Interviewer: The target is the archaeal UPF0235 protein A4E30_00261, with this sequence: MDLSKCLRPSADGSEMDIIVTPNSTSPGVQGVDPWRHRLVVKVRAPPEGGRANEEVEELLSSVLGAKVTVSRGHTQRMKVVRIQASEDAVKKSLSGGP

The starting antibody Fv is: VH: QVQLQESGPGLVKPSETLSLTCTVSGFSVDYLAWHWVRQAPGKGLEWLGVIIGGWATLYNTPFTSRLTISVDTSKNQFSLKLSSVTAADTAVYYCARISFREESHWGQGTLVTVSS VL: EIVLTQSPDFQSVTPKEKVTITCRASQSVEGSLHWYQQKPDQSPKLLIKHTSDLASGIPSRFSGSGSGTDFTLTINSLEAEDAATYYCQQLYSSSRTFGQGTKLEIK

A model of the two together, with the target as the first chain:
Amino acid sequence: MDLSKCLRPSADGSEMDIIVTPNSTSPGVQGVDPWRHRLVVKVRAPPEGGRANEEVEELLSSVLGAKVTVSRGHTQRMKVVRIQASEDAVKKSLSGGP
Amino acid sequence: QVQLQESGPGLVKPSETLSLTCTVSGFSVDYLAWHWVRQAPGKGLEWLGVIIGGWATLYNTPFTSRLTISVDTSKNQFSLKLSSVTAADTAVYYCARISFREESHWGQGTLVTVSS
Amino acid sequence: EIVLTQSPDFQSVTPKEKVTITCRASQSVEGSLHWYQQKPDQSPKLLIKHTSDLASGIPSRFSGSGSGTDFTLTINSLEAEDAATYYCQQLYSSSRTFGQGTKLEIK
Repeated sequence: MDLSKCLRPSADGSEMDIIVTPNSTSPGVQGVDPWRHRLVVKVRAPPEGGRANEEVEELLSSVLGAKVTVSRGHTQRMKVVRIQASEDAVKKSLSGGP
Repeated sequence: QVQLQESGPGLVKPSETLSLTCTVSGFSVDYLAWHWVRQAPGKGLEWLGVIIGGWATLYNTPFTSRLTISVDTSKNQFSLKLSSVTAADTAVYYCARISFREESHWGQGTLVTVSS
Repeated sequence: EIVLTQSPDFQSVTPKEKVTITCRASQSVEGSLHWYQQKPDQSPKLLIKHTSDLASGIPSRFSGSGSGTDFTLTINSLEAEDAATYYCQQLYSSSRTFGQGTKLEIK
């Protein structure tokens, strides 16, 4: 997948633009939305109550092997995450998955 | 409170399939991440794989051809199948909810012996 | 494959002392290094996540540090209940390797 428009370096690692699909029966990373330039992340949690953010952080941390924190868009589907890994490490982790 | 319990045969013949089930209470198994880890007698821990969100799987590289992790949401269980076993697969097998934000929970472990 | 080598394999320790355990990776795992404690006949327990963050419910006498290839677990004032085997684990690669373990026993 091409992450060039949603992933960028930051002071402590990387930032990534994601879009979250809540209430999914098949959670996981789905690829990059070519129109919004965001990584599509499906979660089972409902959109309210902070549980979607927790699931995003736990799911992406498990996939990427790095600490992931929602930094912007806590109440919105379009979110920014901070990743404690270099841009290259993130690209490597996602090249072997969906 | 989340609780995990491994179950399955304690003895498996070489070349057959090792099959274990983890029964989860207090939390939905098709939610977040669920792991299998094993420990050969007198040896260290070995991570086998994880199922995320009830279907997305990641397997430890040496096991990608032999290992399947799956979920049964109706029974709130997740399972491990390891094909073509040898004596080297003799171990205590643990299921776990390893959380980097909340408390982690582990089953008690079940010994599986691979022997004729 | 990323190999994690712990040192020492075994250490006889005295309560109240400071204990350090090291984990060296064969290649960089950046900050994706975690520590587990396993007491005899018990399941493992996550102690330290992401190099230095205490897991839920873990006493502050435990701390972690390091980066890249060299990591340390420290117990600042050992208690008798800390006698256990300690494992590091890397999550950087899909093999998610554990170190071979470090066993601490009370003198």

Designer: All structures and binding effects here are predictions from computer-modelled interfaces, not measurements.

Interviewer: With each chain numbered sequentially, the first variant is Y to K at VH position 31. The tyrosine rests against target R44 and E55. What happens?

Designer: It is predicted to bind much more weakly, so the starting design remains the current lead. No reliable pose emerges. Lysine probably cannot replace the broad ring, and may repel target R44.

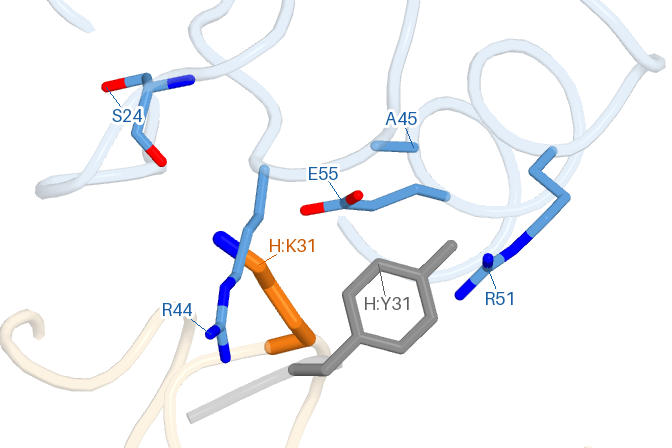
VH Y to K at position 31 is overlaid on the earlier pose near target R44 and E55, with the old side chain gray, the new orange and target residues blue. The close-ups each come from a single predicted structure, whose polar contacts are dashed; the text follows the consensus of the predictions, so the two can differ.

Interviewer: What about S to K at VL position 94? The serine has no consistent target contact.

Designer: The modelled interface improves greatly, making this the current lead. Lysine lies against target S93 and hydrogen-bonds to the S95 backbone, apparently thanks to its length. The pose also shifts: VH G54 gains a backbone hydrogen bond with target V29, VH W55 meets target V63, and VL H50 meets target A66.

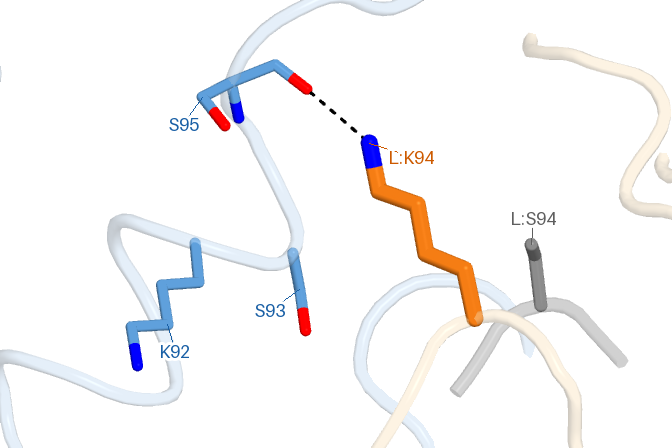
VL S to K at position 94 is shown with target K92, S93 and S95.

Interviewer: On that lead, take S to R at VH position 99 and F to I at VH position 100. The serine and the phenylalanine's backbone hydrogen-bond to target E58, and the phenylalanine touches target S61 and S62.

Designer: Together they are expected to reduce affinity sharply, and the antibody cannot be placed with confidence. Arginine may crowd the site, or isoleucine may fit poorly.

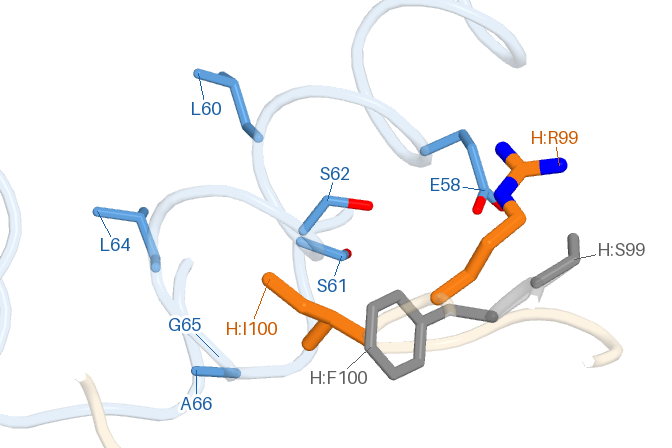
VH S to R at position 99 and F to I at position 100 are overlaid on the earlier pose near target E58, S61 and S62.

Interviewer: And W to Y at VH position 55 with S to L at VL position 32? The tryptophan contacts target M1, V29, V63, L94, G97 and P98, while the serine hydrogen-bonds to the target G65 backbone.

Designer: Predicted binding is far weaker, with no dependable pose. Tyrosine may underfill that hydrophobic patch, and leucine lacks serine's hydroxyl, but their effects cannot be separated.

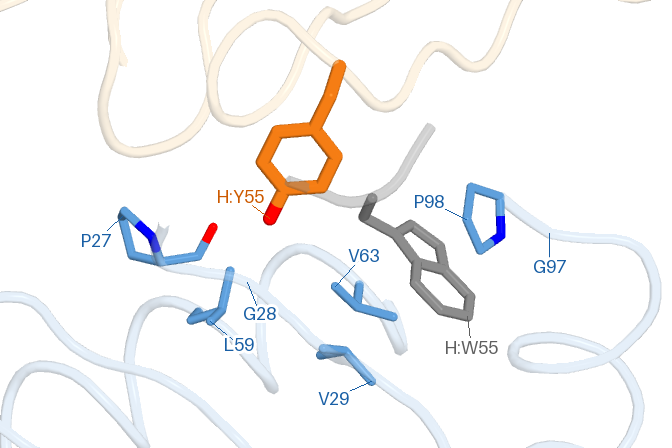
VH W to Y at position 55 is overlaid on the earlier pose near target V29, V63 and P98.

Interviewer: VL D53 forms a salt bridge with target K67. What does D to K at position 53 do?

Designer: The modelled interface deteriorates badly. The new lysine finds no steady partner, plausibly because like charges repel. In the shifted pose, VH F27 meets target R51, and VH Y31 trades target P27 and E55 for A45 and P46.

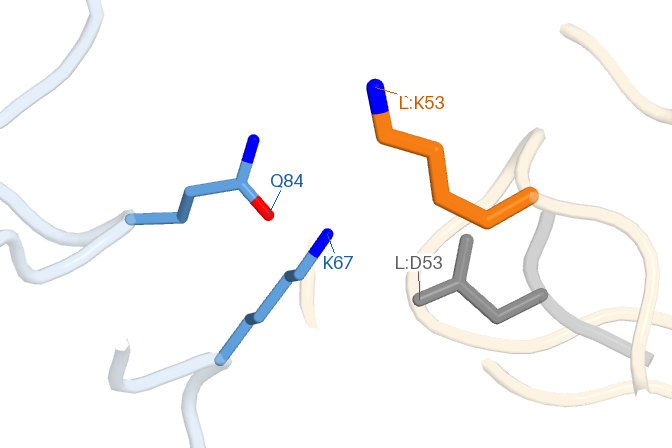
VL D to K at position 53 is shown with target K67 and Q84.

Interviewer: How about R to K at VH position 101? The arginine forms salt bridges with target E54 and E57, and touches target E58, hydrogen-bonding to it through its own backbone.

Designer: Predicted affinity is essentially unchanged, and the current lead keeps arginine. Lysine retains the interactions with target E57 and E58 but loses E54, suggesting that bridge is dispensable.

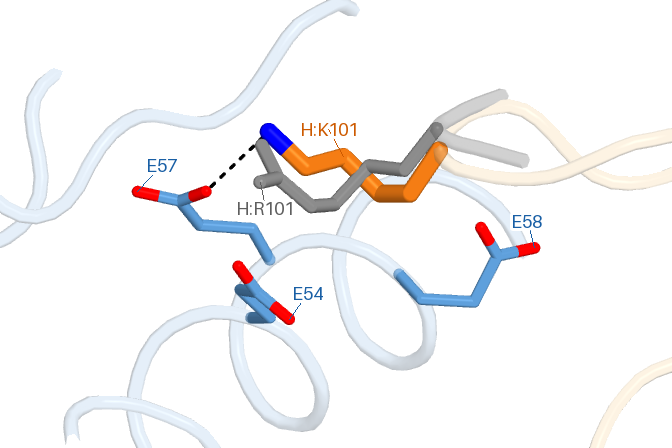
VH R to K at position 101 is shown with target E54, E57 and E58.

Interviewer: Consider D to Q at VH position 30 with S to Y at VH position 99. The aspartate forms a salt bridge with target R44, and the serine hydrogen-bonds to target E58.

Designer: This variant is predicted to bind much more weakly, and its pose is uncertain. The lost charge, tyrosine's bulk or both could be responsible.

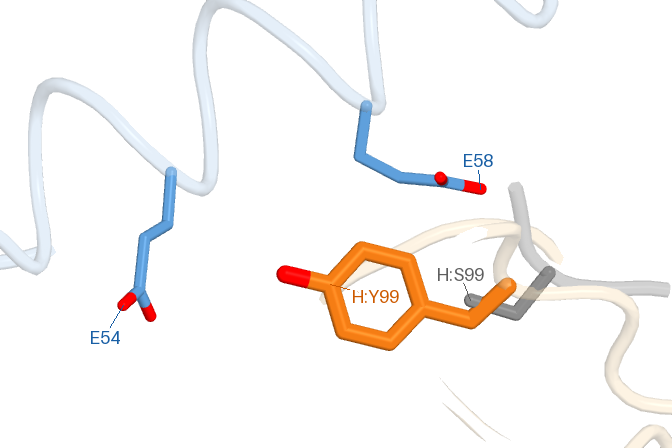
VH S to Y at position 99 is shown with target E54 and E58.

Interviewer: What of D to F at VH position 30 with F to Y at VH position 100? The aspartate pairs with target R44, and the original phenylalanine contacts target E58, S61 and S62.

Designer: A large drop in affinity is expected. VH Y100 preserves those contacts, while VH F30 lies against target R44 with a backbone hydrogen bond but no salt bridge. VH Y31 also loses target P27 and E55. These losses may explain the drop, though neither mutation is isolated.

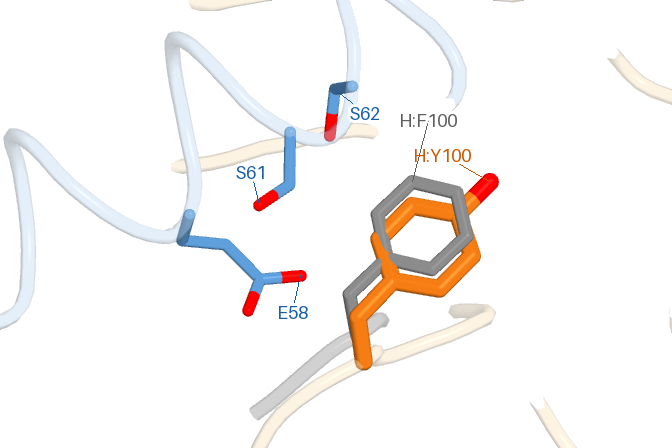
VH F to Y at position 100 is shown with target E58, S61 and S62.

Interviewer: Next is S to E at VH position 28 with H to D at VL position 50. The serine hydrogen-bonds to target R44, and the histidine sits against target A66 and K67.

Designer: The modelled interface deteriorates severely, leaving no trustworthy pose. Acids near positive target residues look reasonable, so the cause is unclear.

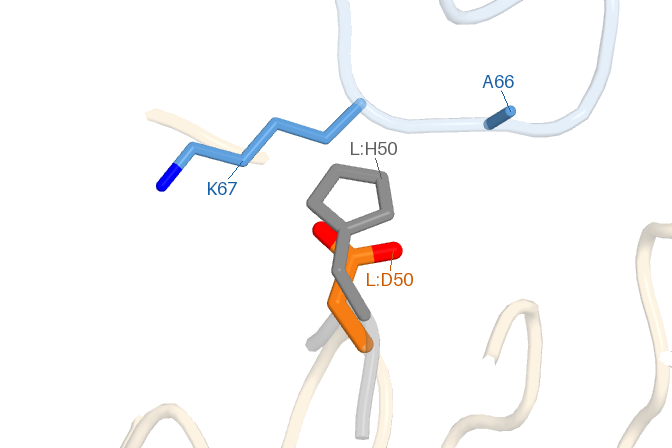
VL H to D at position 50 is shown with target A66 and K67.

Interviewer: And I to T at VH position 52 with R to Y at VH position 101? The isoleucine touches target S62 and V63, and the arginine engages target E54, E57 and E58.

Designer: The pair is expected to reduce affinity greatly. Threonine touches target E58 and L59 and hydrogen-bonds to S62, while tyrosine hydrogen-bonds to target E57. The pose shifts, adding some contacts but breaking the hydrogen bonds from VH Y31 and G54. Losing either the positive charge or the hydrophobic fit could matter.

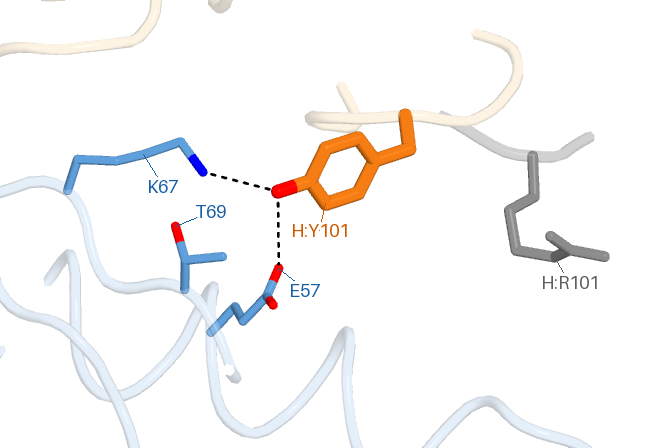
VH R to Y at position 101 is shown near target E57, with the earlier binder overlaid on the new pose.

Interviewer: VL K94 contacts target S93 and the S95 backbone. What follows from K to N at position 94?

Designer: Much weaker binding is predicted. Asparagine only grazes target S93 and seems too short to reach S95. Elsewhere, VH Y31 loses its hydrogen bond to target E55, and VH W55 loses target M1.

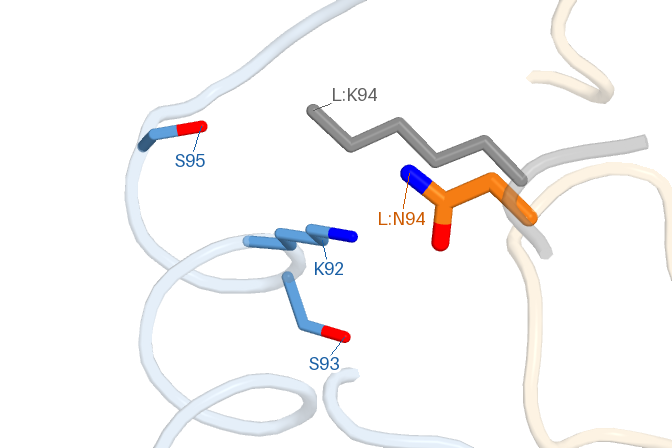
VL K to N at position 94 is shown with target K92, S93 and S95.

Interviewer: Take L to Y at VH position 32 with W to L at VH position 55. The original leucine touches target E58 and L59, and the tryptophan covers the patch around target V29, V63 and L94.

Designer: The modelled interface deteriorates markedly. Tyrosine keeps only target E58, and the new leucine just brushes target P27. The pose moves, and VH Y31 and G54 lose their hydrogen bonds. Uncovering the hydrophobic patch may contribute, as may tyrosine's bulk.

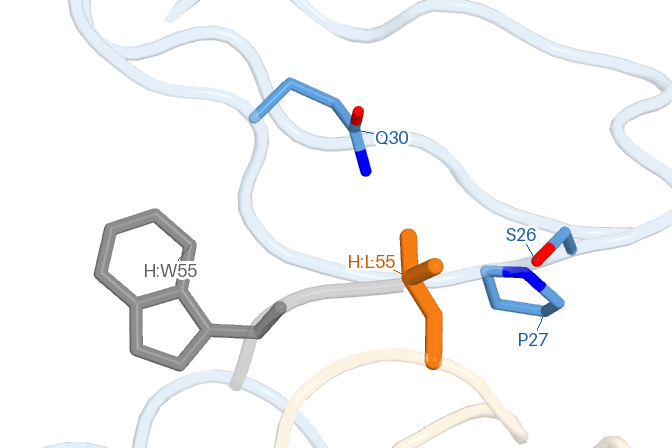
VH W to L at position 55 is shown near target P27, with the earlier binder overlaid on the new pose.

Interviewer: What about R to K at VH position 101 with G to F at VL position 31? The arginine engages target E54, E57 and E58, while the glycine has no stable contact.

Designer: This variant is predicted to bind more tightly, and both mutations enter the current lead. Phenylalanine settles against target Q84, and lysine holds target E57 and E58. Since the lysine alone is neutral, the added ring probably supplies the gain.

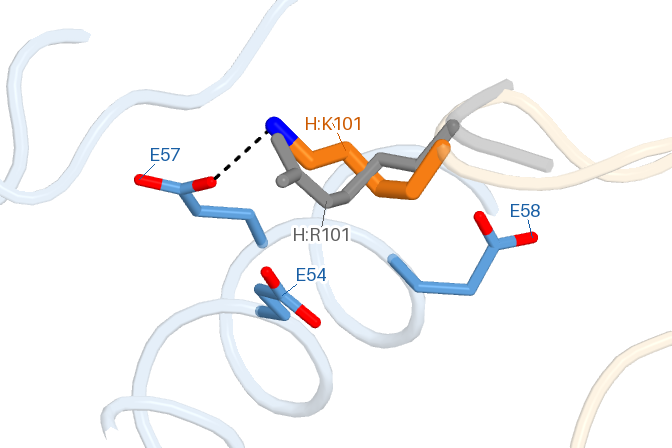
VH R to K at position 101 is shown beside target E54, E57 and E58.

Interviewer: That lysine forms a salt bridge with target E57 and contacts E58. How does K to V at VH position 101 fare?

Designer: It is expected to reduce affinity steeply. Valine keeps the interactions with target E58 but loses the salt bridge, the likely cause. VH L32 also parts from target L59, and VL K94 from target S93.

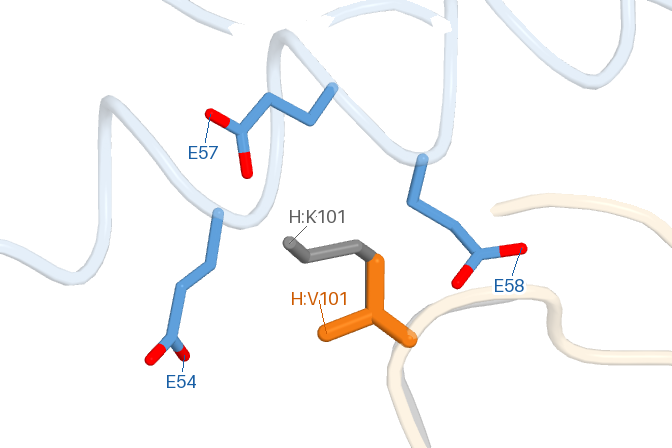
VH K to V at position 101 is shown with target E54, E57 and E58.

Interviewer: And I to V at VH position 52, where isoleucine rests on target S62 and V63?

Designer: It is predicted to bind more weakly. Valine touches target L59 instead, and VH F100 loses target S62. Isoleucine's extra carbon seems to help fill this space.

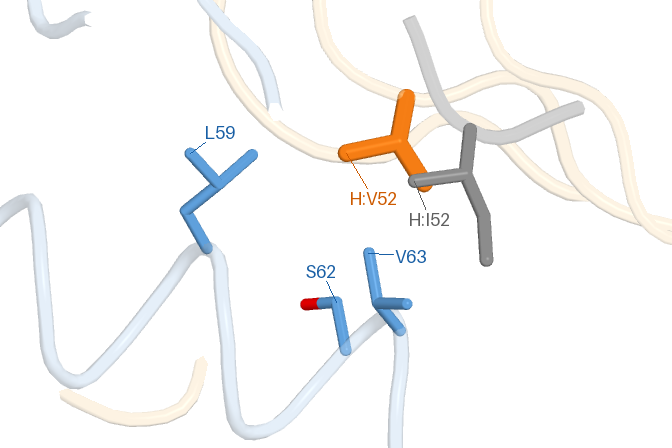
VH I to V at position 52 is shown with target L59, S62 and V63.

Interviewer: Which design ranks highest overall?

Designer: The one carrying S to K at VL position 94, G to F at VL position 31 and R to K at VH position 101. It is predicted to bind far more tightly than the start, in a confidently modelled pose: VH: QVQLQESGPGLVKPSETLSLTCTVSGFSVDYLAWHWVRQAPGKGLEWLGVIIGGWATLYNTPFTSRLTISVDTSKNQFSLKLSSVTAADTAVYYCARISFKEESHWGQGTLVTVSS VL: EIVLTQSPDFQSVTPKEKVTITCRASQSVEFSLHWYQQKPDQSPKLLIKHTSDLASGIPSRFSGSGSGTDFTLTINSLEAEDAATYYCQQLYSKSRTFGQGTKLEIK

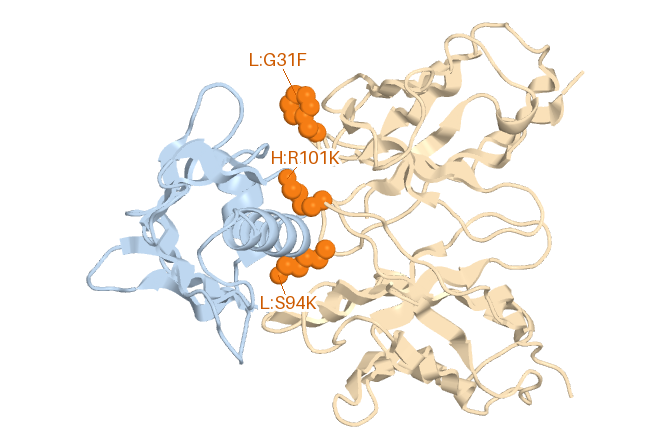
The whole final complex shows the target in pale blue and the binder in pale orange, with mutated side chains as orange spheres.

Interviewer: What does this target want from a binder?

Designer: The predictions favor complementary charges: VL D53 for target K67, lysine or arginine at VH position 101 for target E57, and probably VH D30 for target R44. They also favor a long lysine at VL position 94 reaching the target S95 backbone, VH Y31 against target R44 and E55, VH I52 against target V63, and apparently a ring at VL position 31 against target Q84.

Paired mutations suggest, less firmly, keeping the large VH W55 on the hydrophobic patch and the small, polar VH S99 beside target E58. The predictions argue against placing lysine opposite target K67 or R44, removing the charge facing target E57, or shortening the side chains at VH position 52 and VL position 94.